The target is the outer membrane protein with a beta-barrel domain from Gillisia. Residues are numbered sequentially along each chain shown.

Target: MTLIFFISAGADIRNAVYKGTVNGRGFDGVFRFGARKEKIQVDLFYEIFKIIEYKSFGITLNYVLMPDKKLTPLLGIELGMIQRPKHLYPSLAALGELDYHFGPFFIYIKGEIKVRPDINDKIKGSVYGGLGYKFN

Starting nanobody, the first working design: QVQLQESGGGLVQPGGSLRLSCAASGSITSDDYVGWYRQAPGKQREPVAISLDDGSTYYAEPVKGRFTISRDNAQNKVYLQMNSLKPEDTAVYYCWLLKLLDLEESWGQGTQVTVSS

The predicted pose of the binder on its target:
Amino acid sequence: MTLIFFISAGADIRNAVYKGTVNGRGFDGVFRFGARKEKIQVDLFYEIFKIIEYKSFGITLNYVLMPDKKLTPLLGIELGMIQRPKHLYPSLAALGELDYHFGPFFIYIKGEIKVRPDINDKIKGSVYGGLGYKFN
Amino acid sequence: QVQLQESGGGLVQPGGSLRLSCAASGSITSDDYVGWYRQAPGKQREPVAISLDDGSTYYAEPVKGRFTISRDNAQNKVYLQMNSLKPEDTAVYYCWLLKLLDLEESWGQGTQVTVSS
């Protein structure tokens, strides 16, 4: 029944495997600070894709399907904001995540369908991968 | 490195229309980001319209409903249809391409748009 804290860093998978001349501006990066207790995980997230001047931040609420297993699936929702130049939009997303835990670390892949009022189509899917560190 | 060349800028009265074109020296694929930025005198360059990697589009709030980005990947061209132009739209407009797989960014040299009575 231990409250476990974590931080994580990840990126859009298409971004993360390629290299260019744009000194980090081209990465769509996602950073999280959160806590897990049993089947509930909550985090603060911050996403930045600097080259298109896109930022997003807010909270994520997750249900942890197999909390004591090395391979841990999660389902969740994201509530937040999208910041564009001189304008702030509300945002909402549904997500699924799969974590693989080893020692104090985990790696993850996260699929997300996000309501994006900043774009004409309003909905965008993304896949992120990253690394996290647990502590208490 | 893909080279970009804009055309179609000029002087127009308020309420008028212009169509900007951008020709790329290399291929544009559906995974690439293409867009238009602008820089008004004394201001920083800002995004105007961006077509994302899935074809969805971002428009800056001041231009929503008035400007339309489109692309012709077969012809390696990007367009910006600008309707109901206002004096505030006066700027140098730049074509922009991000080759997502390479993270290579390309800019055109810019075309002046002036909206004035």

All structures and binding outcomes described here are computed, not measured, and none should be taken as an experimental result.

### Candidate 1: Y58V and L103D

Introducing Y58V and L103D together into the binder lowers its predicted affinity for the target by a large margin, so the working design stays as it is. There, binder Tyr58 in CDR2 lies against target Arg84 and Asp118, while Leu103 in CDR3 covers target Lys19. The model cannot place the variant reliably. Valine is much smaller than tyrosine and may leave Arg84 and Asp118 poorly covered, but the pair is not separated, so neither replacement can be blamed.

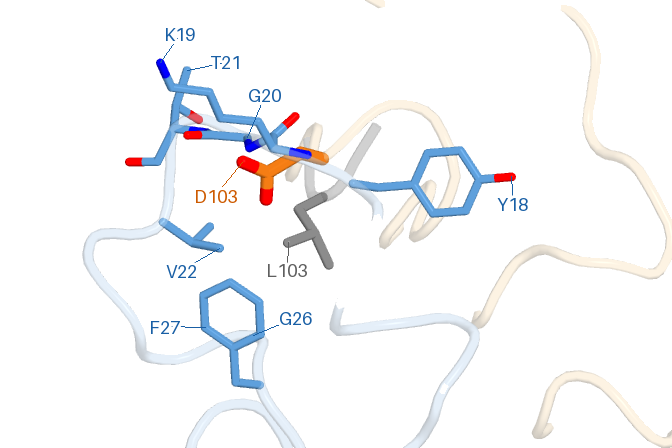
L103D near target residues Lys19, Thr21 and Phe27, with the old side chain gray, the new one orange and the target blue, the variant laid onto the earlier design's pose. Throughout, dashed lines are the polar contacts of just the one model drawn; the text goes by what most predictions agree on, which may be fewer bonds.

### Candidate 2: S56I

When S56I is modeled, the complex with the target is strongly destabilized, and the replacement is not kept. Ser56 belongs to the binder's CDR2 and rests against target Asp121. With isoleucine there, the prediction offers no trustworthy arrangement of the two proteins. A likely reason is that a larger, oily side chain is a poor neighbor for a charged aspartate.

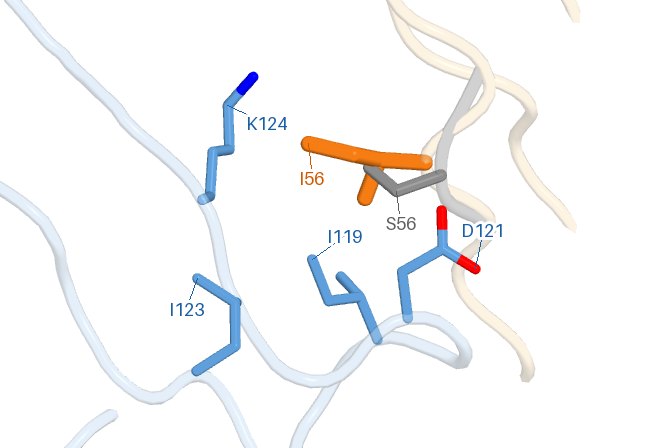
S56I beside target residues Ile119, Asp121 and Lys124, laid onto the earlier design's pose.

### Candidate 3: D102Q

If D102Q is made, the binder is expected to bind the target worse, and the working design is retained. Asp102, in CDR3, makes only slight contact with target Lys19 and Gly20. The glutamine has no reliably modeled position, so its own contacts cannot be read. So light a touch in the working design does not explain the loss.

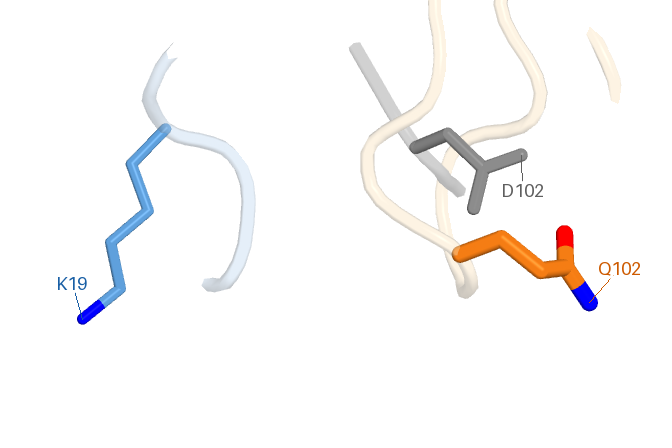
D102Q and the target residue Lys19.

### Candidate 4: T57S

Introducing T57S into the binder leaves its predicted affinity for the target about unchanged, and the working design is not updated. Thr57, in CDR2, pairs with target Asn120 backbone to backbone. Serine keeps that pairing, and its backbone makes a further hydrogen bond to Asn120. The main contact comes from the binder's backbone, which probably explains why trimming the side chain matters little.

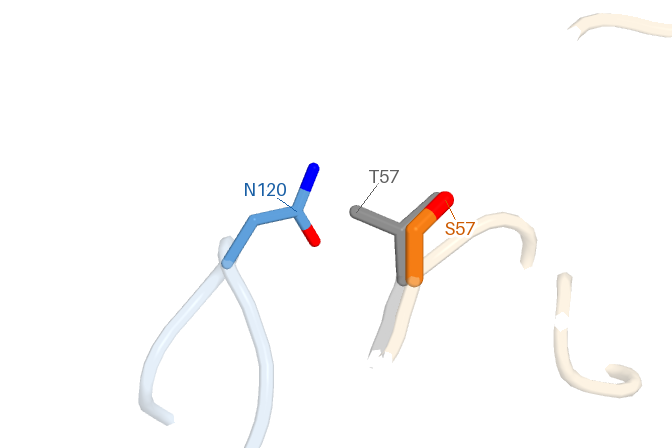
T57S and the target residue Asn120.

### Candidate 5: D102G and E104Y

The variant combines two CDR3 replacements, D102G and E104Y; its predicted verdict is destabilizing for binding, and neither is carried forward. Asp102 only grazes target Lys19 and Gly20, and Glu104 has no steady partner on the target. Neither new residue is placed with confidence. The known contacts do not account for the loss, and the two changes are not tested apart.

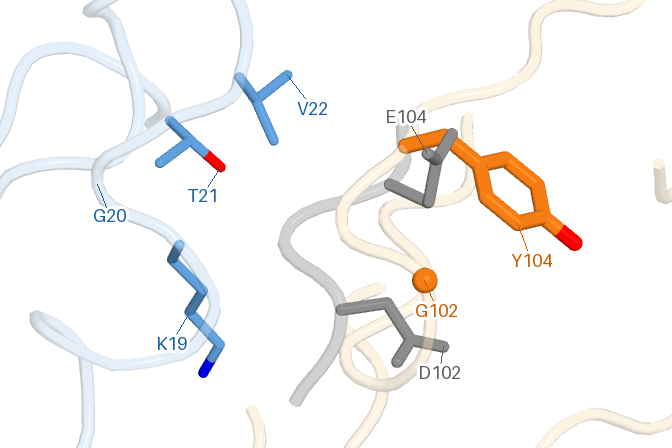
D102G and E104Y near target residues Lys19, Gly20, Thr21 and Val22.

### Candidate 6: L98A and L103R

Under L98A and L103R, binding to the target is predicted to be far worse, and the working design stands. Both residues are in CDR3: Leu98 lies against target Ile51, and Leu103 against target Lys19. No dependable pose emerges for the variant. Alanine offers less oily surface to Ile51, and arginine brings a positive charge toward a lysine; either could contribute, but the pair does not show which does.

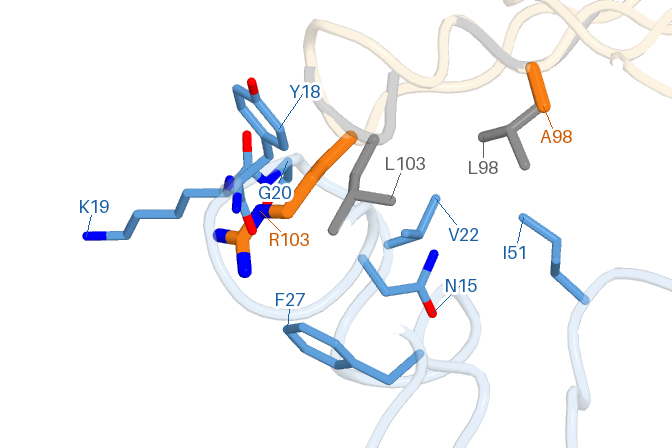
L98A and L103R near target residues Ile51, Lys19 and Tyr18, laid onto the earlier design's pose.

### Candidate 7: I50P and L101P

Introducing I50P and L101P into the binder greatly lowers its predicted affinity for the target, and both are set aside. Ile50, in CDR2, meets target Ile52; Leu101, in CDR3, meets target Tyr18. Neither proline is modeled in a reliable position. Proline is smaller than isoleucine or leucine, so lost oily contact is a plausible cause, though the shares of the two sites remain unknown.

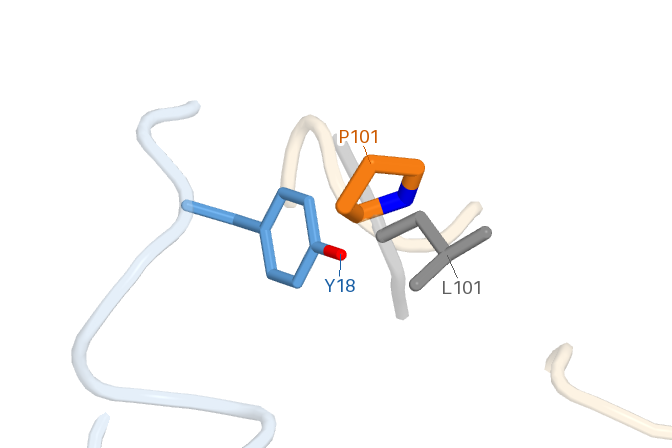
L101P and the target residue Tyr18, laid onto the earlier design's pose.

### Candidate 8: D54T

When D54T is modeled, the complex with the target is essentially unaffected, and the working design keeps its aspartate. Asp54, in CDR2, forms a salt bridge with target Lys124, whereas threonine only brushes that lysine. Elsewhere, binder Ser56 gains a hydrogen bond to target Asp121, while binder Leu52 loses its contact with target Ile119. The loss may be tolerable because neighboring binder Asp53 also forms a salt bridge with Lys124.

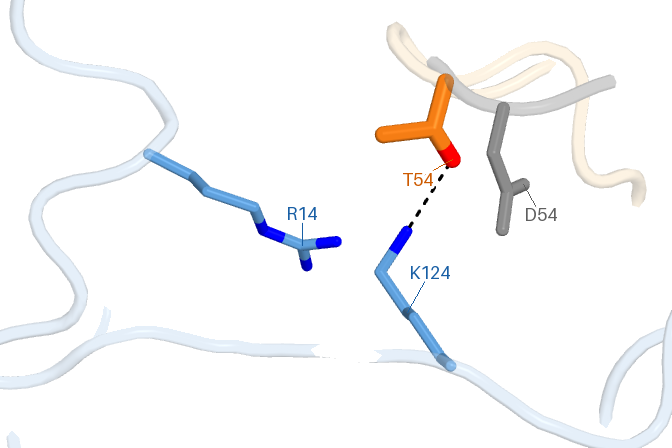
D54T near target residues Arg14 and Lys124.

### Candidate 9: D102W and L103P

If D102W and L103P are made together, the binder is predicted to bind the target better, and the pair enters the working design. In CDR3, Asp102 had only a slight contact with target Lys19 and Gly20; Trp102 now lies firmly against Lys19. Pro103 keeps the Lys19 contact that Leu103 had and adds target Val17 and Tyr18. Binder Leu52 loses target Ile119. The broader contact surface probably helps, but the gain belongs to the pair.

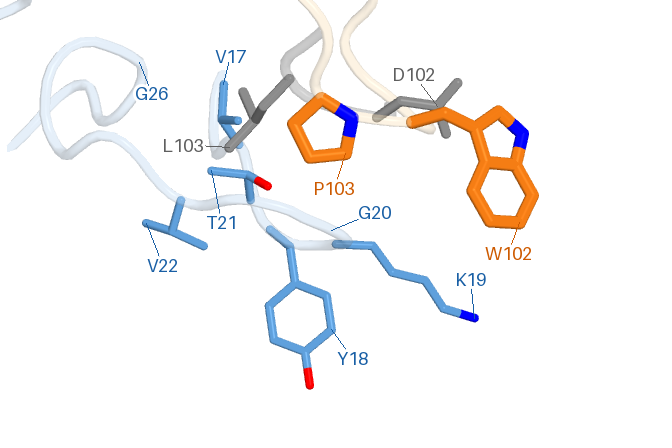
D102W and L103P near target residues Val17, Tyr18 and Lys19.

### Candidate 10: D53Y and W102Y

Introducing D53Y and W102Y into the binder sharply decreases its predicted affinity for the target, so Asp53 and Trp102 remain. Asp53, in CDR2, forms salt bridges with target Arg14 and Lys124; Trp102, in CDR3, covers target Lys19. The variant has no dependable pose. Tyrosine cannot supply the negative charge that two basic target residues share, a likely cost, although W102Y may also contribute.

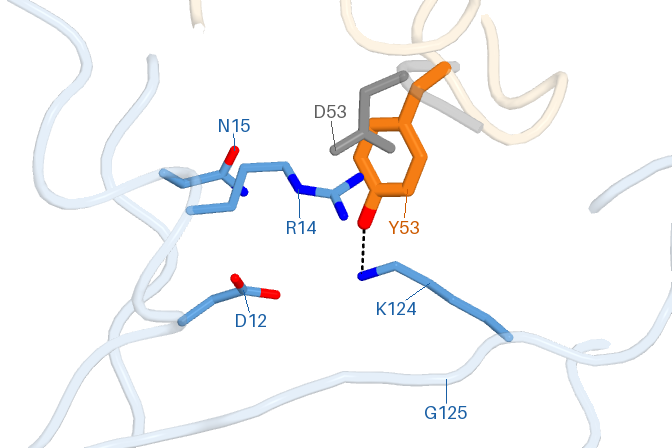
D53Y near target residues Arg14 and Lys124.

### Candidate 11: W96E

The variant carries a single CDR3 replacement, W96E, and its predicted verdict is strongly destabilizing for binding; the working design is unchanged. Trp96 sits against target Ile51, an oily residue. With glutamate in its place, the model finds no reliable arrangement. The probable reason is that a charged side chain suits this greasy contact badly.

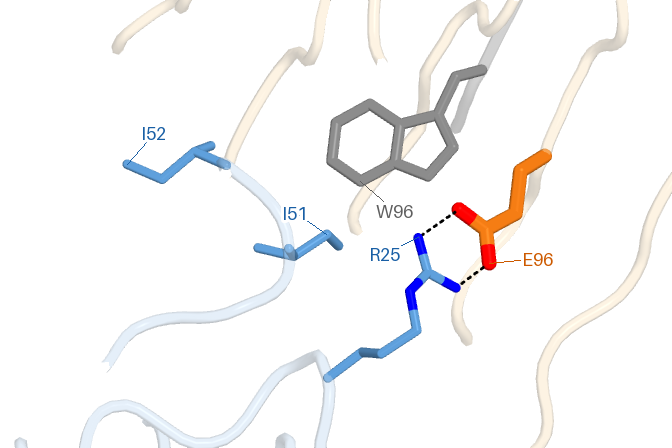
W96E near target residues Arg25, Ile51 and Ile52.

### Candidate 12: L52V and W102Q

Under L52V and W102Q, binding to the target is predicted to be far worse, and neither replacement is adopted. Leu52, in CDR2, contacts target Lys124, and Trp102, in CDR3, contacts target Lys19. Neither new side chain is confidently placed. Both are smaller than the residues they replace, so reduced coverage of the two lysines is a reasonable suspicion, but the effects cannot be divided.

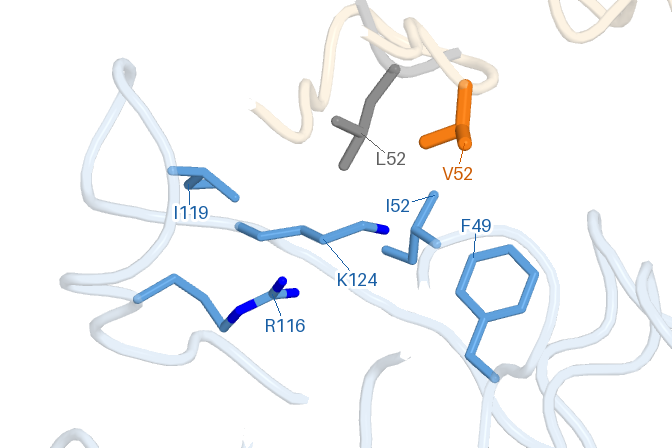
L52V near target residues Ile119 and Lys124.

### Candidate 13: E105K

Introducing E105K into the binder lowers its predicted affinity for the target, and Glu105 stays. This CDR3 residue forms a salt bridge with target Arg25 and touches target Ile51. Lysine still touches Ile51 and gains a hydrogen bond to its backbone, but the salt bridge is gone and the whole pose shifts. Binder Tyr37 exchanges its hydrogen bond to the Ile51 backbone for one to target Glu53, and binder Leu98 reaches Arg25. Placing a positive charge near Arg25 is the likely fault.

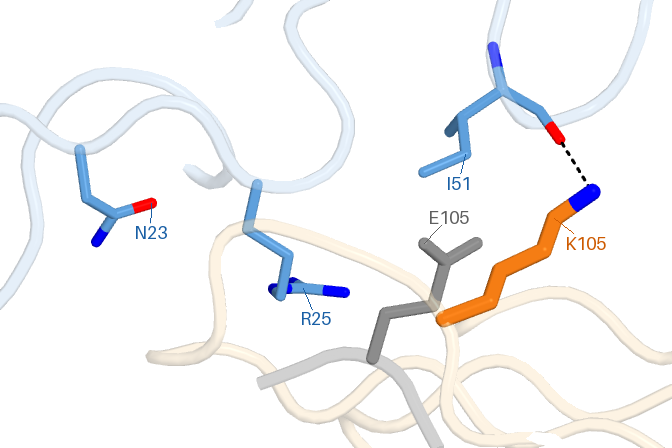
E105K near target residues Asn23, Arg25 and Ile51.

### Candidate 14: W96L

When W96L is modeled, the complex with the target is stabilized, and leucine joins the working design. Like Trp96 before it, Leu96 in CDR3 rests against target Ile51. Around it, binder Leu98 leaves Ile51 for target Gly26 and Phe49, and binder Leu52 gains Ile119. One contact is lost, the salt bridge between binder Glu46 and target Lys86. The smaller side chain stays oily and may give its neighbors more room.

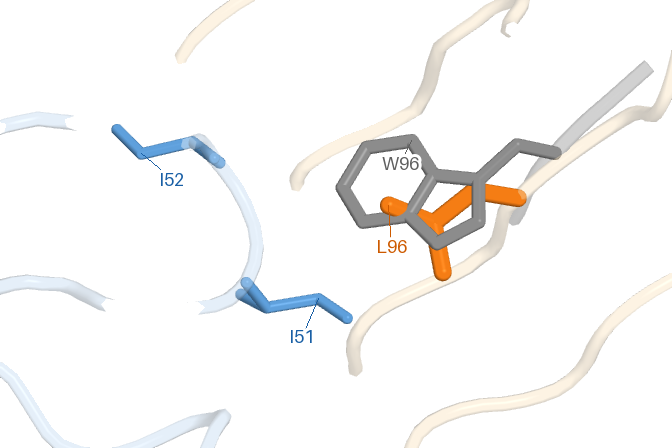
W96L near target residues Ile51 and Ile52.

### Candidate 15: T57K

If T57K is made, the binder is predicted to bind the target about equally well, and the working design keeps Thr57. In CDR2, this threonine bonds to target Asn120 through both its backbone and its side chain. Lysine retains the backbone bonds and loses the side-chain one, while binder Asp54 gains contact with target Lys124. The surviving backbone bonds probably carry most of this site's contribution.

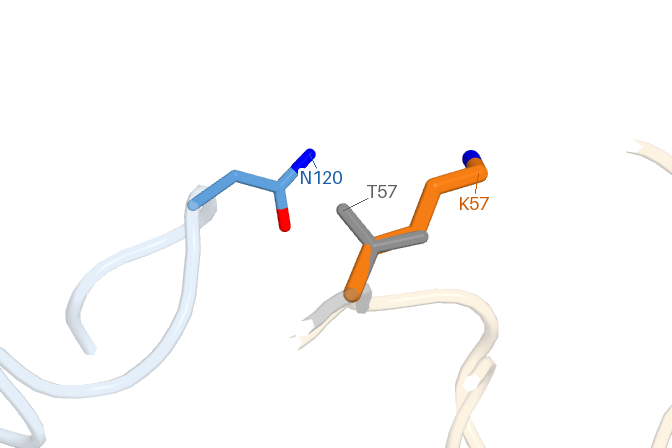
T57K and the target residue Asn120.

### Candidate 16: P103Y

Introducing P103Y into the binder increases its predicted affinity for the target, and tyrosine enters the working design. Pro103, in CDR3, touches target Asn15, Val17 and Tyr18. Tyr103 instead lies against target Thr21 and Gly26 and makes a hydrogen bond to the backbone of Gly26. Binder Asp54 gains contact with target Lys124, while binder Pro47 loses target Pro85. Tyrosine combines an aromatic ring with a polar group, which proline lacks, and this probably underlies the gain.

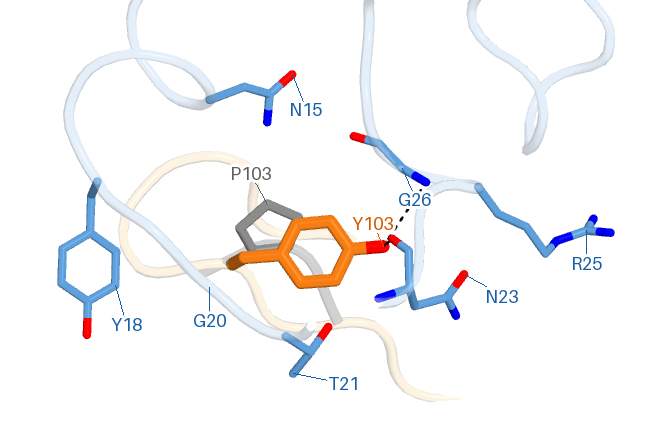
P103Y near target residues Asn15, Tyr18, Thr21 and Gly26.

### Candidate 17: S56T and L96Q

The variant joins S56T in CDR2 to L96Q in CDR3, and its predicted verdict is strongly destabilizing for binding; the working design keeps Ser56 and Leu96. Ser56 touches target Ile119 and Asp121, with hydrogen bonds to Asn120 and the Asp121 backbone. Leu96 rests against target Ile51. No reliable pose is found for the variant. Polar glutamine is a doubtful match for Ile51, but the contribution of S56T is not isolated.

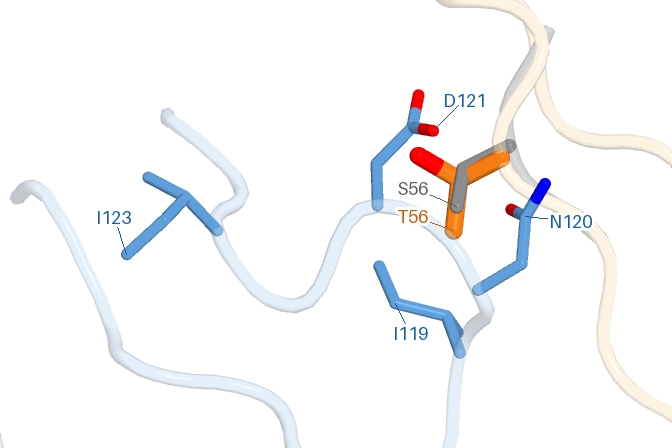
S56T near target residues Ile119, Asn120 and Asp121, laid onto the earlier design's pose.

### The best design

The best design overall is the working design that includes P103Y. It differs from the starting nanobody by W96L, D102W and L103Y, and is predicted to bind far better.

Final design: QVQLQESGGGLVQPGGSLRLSCAASGSITSDDYVGWYRQAPGKQREPVAISLDDGSTYYAEPVKGRFTISRDNAQNKVYLQMNSLKPEDTAVYYCLLLKLLWYEESWGQGTQVTVSS

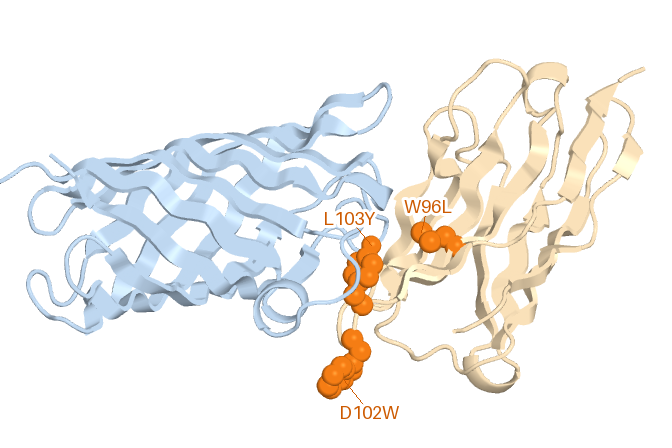
The whole final complex, with the target pale blue, the binder pale orange and the side chains that differ from the start shown as orange spheres.

### What this target wants from a binder

The predictions favor a binder that meets this target with two loops of different character. CDR2 supplies charge and hydrogen bonds. Asp53 faces Arg14 and Lys124, and an acid looks valuable there, though its only replacement came with another. Position 54 is more forgiving, since threonine does about as well as aspartate. Position 56 favors small, polar serine: isoleucine alone is costly, while threonine remains unresolved. Position 57 accepts threonine, serine or lysine, provided the backbone bonds to Asn120 persist.

CDR3 supplies oily and aromatic surface. Position 96 needs an oily side chain against Ile51, with leucine favored over tryptophan; glutamate is to be avoided, and glutamine is suspect. Position 103 favors tyrosine, which reaches Thr21 and Gly26, over proline; aspartate and arginine appear only in failing pairs. Tryptophan at 102 arrives in a winning pair, so its own share is uncertain, while glutamine does worse than the original aspartate. Position 105 favors glutamate over lysine, which sits poorly near Arg25.

Binder residues Ile50, Leu52, Tyr58 and Leu98 also line the interface. Their replacements lose only in pairs, so keeping them is the cautious choice rather than a proven need.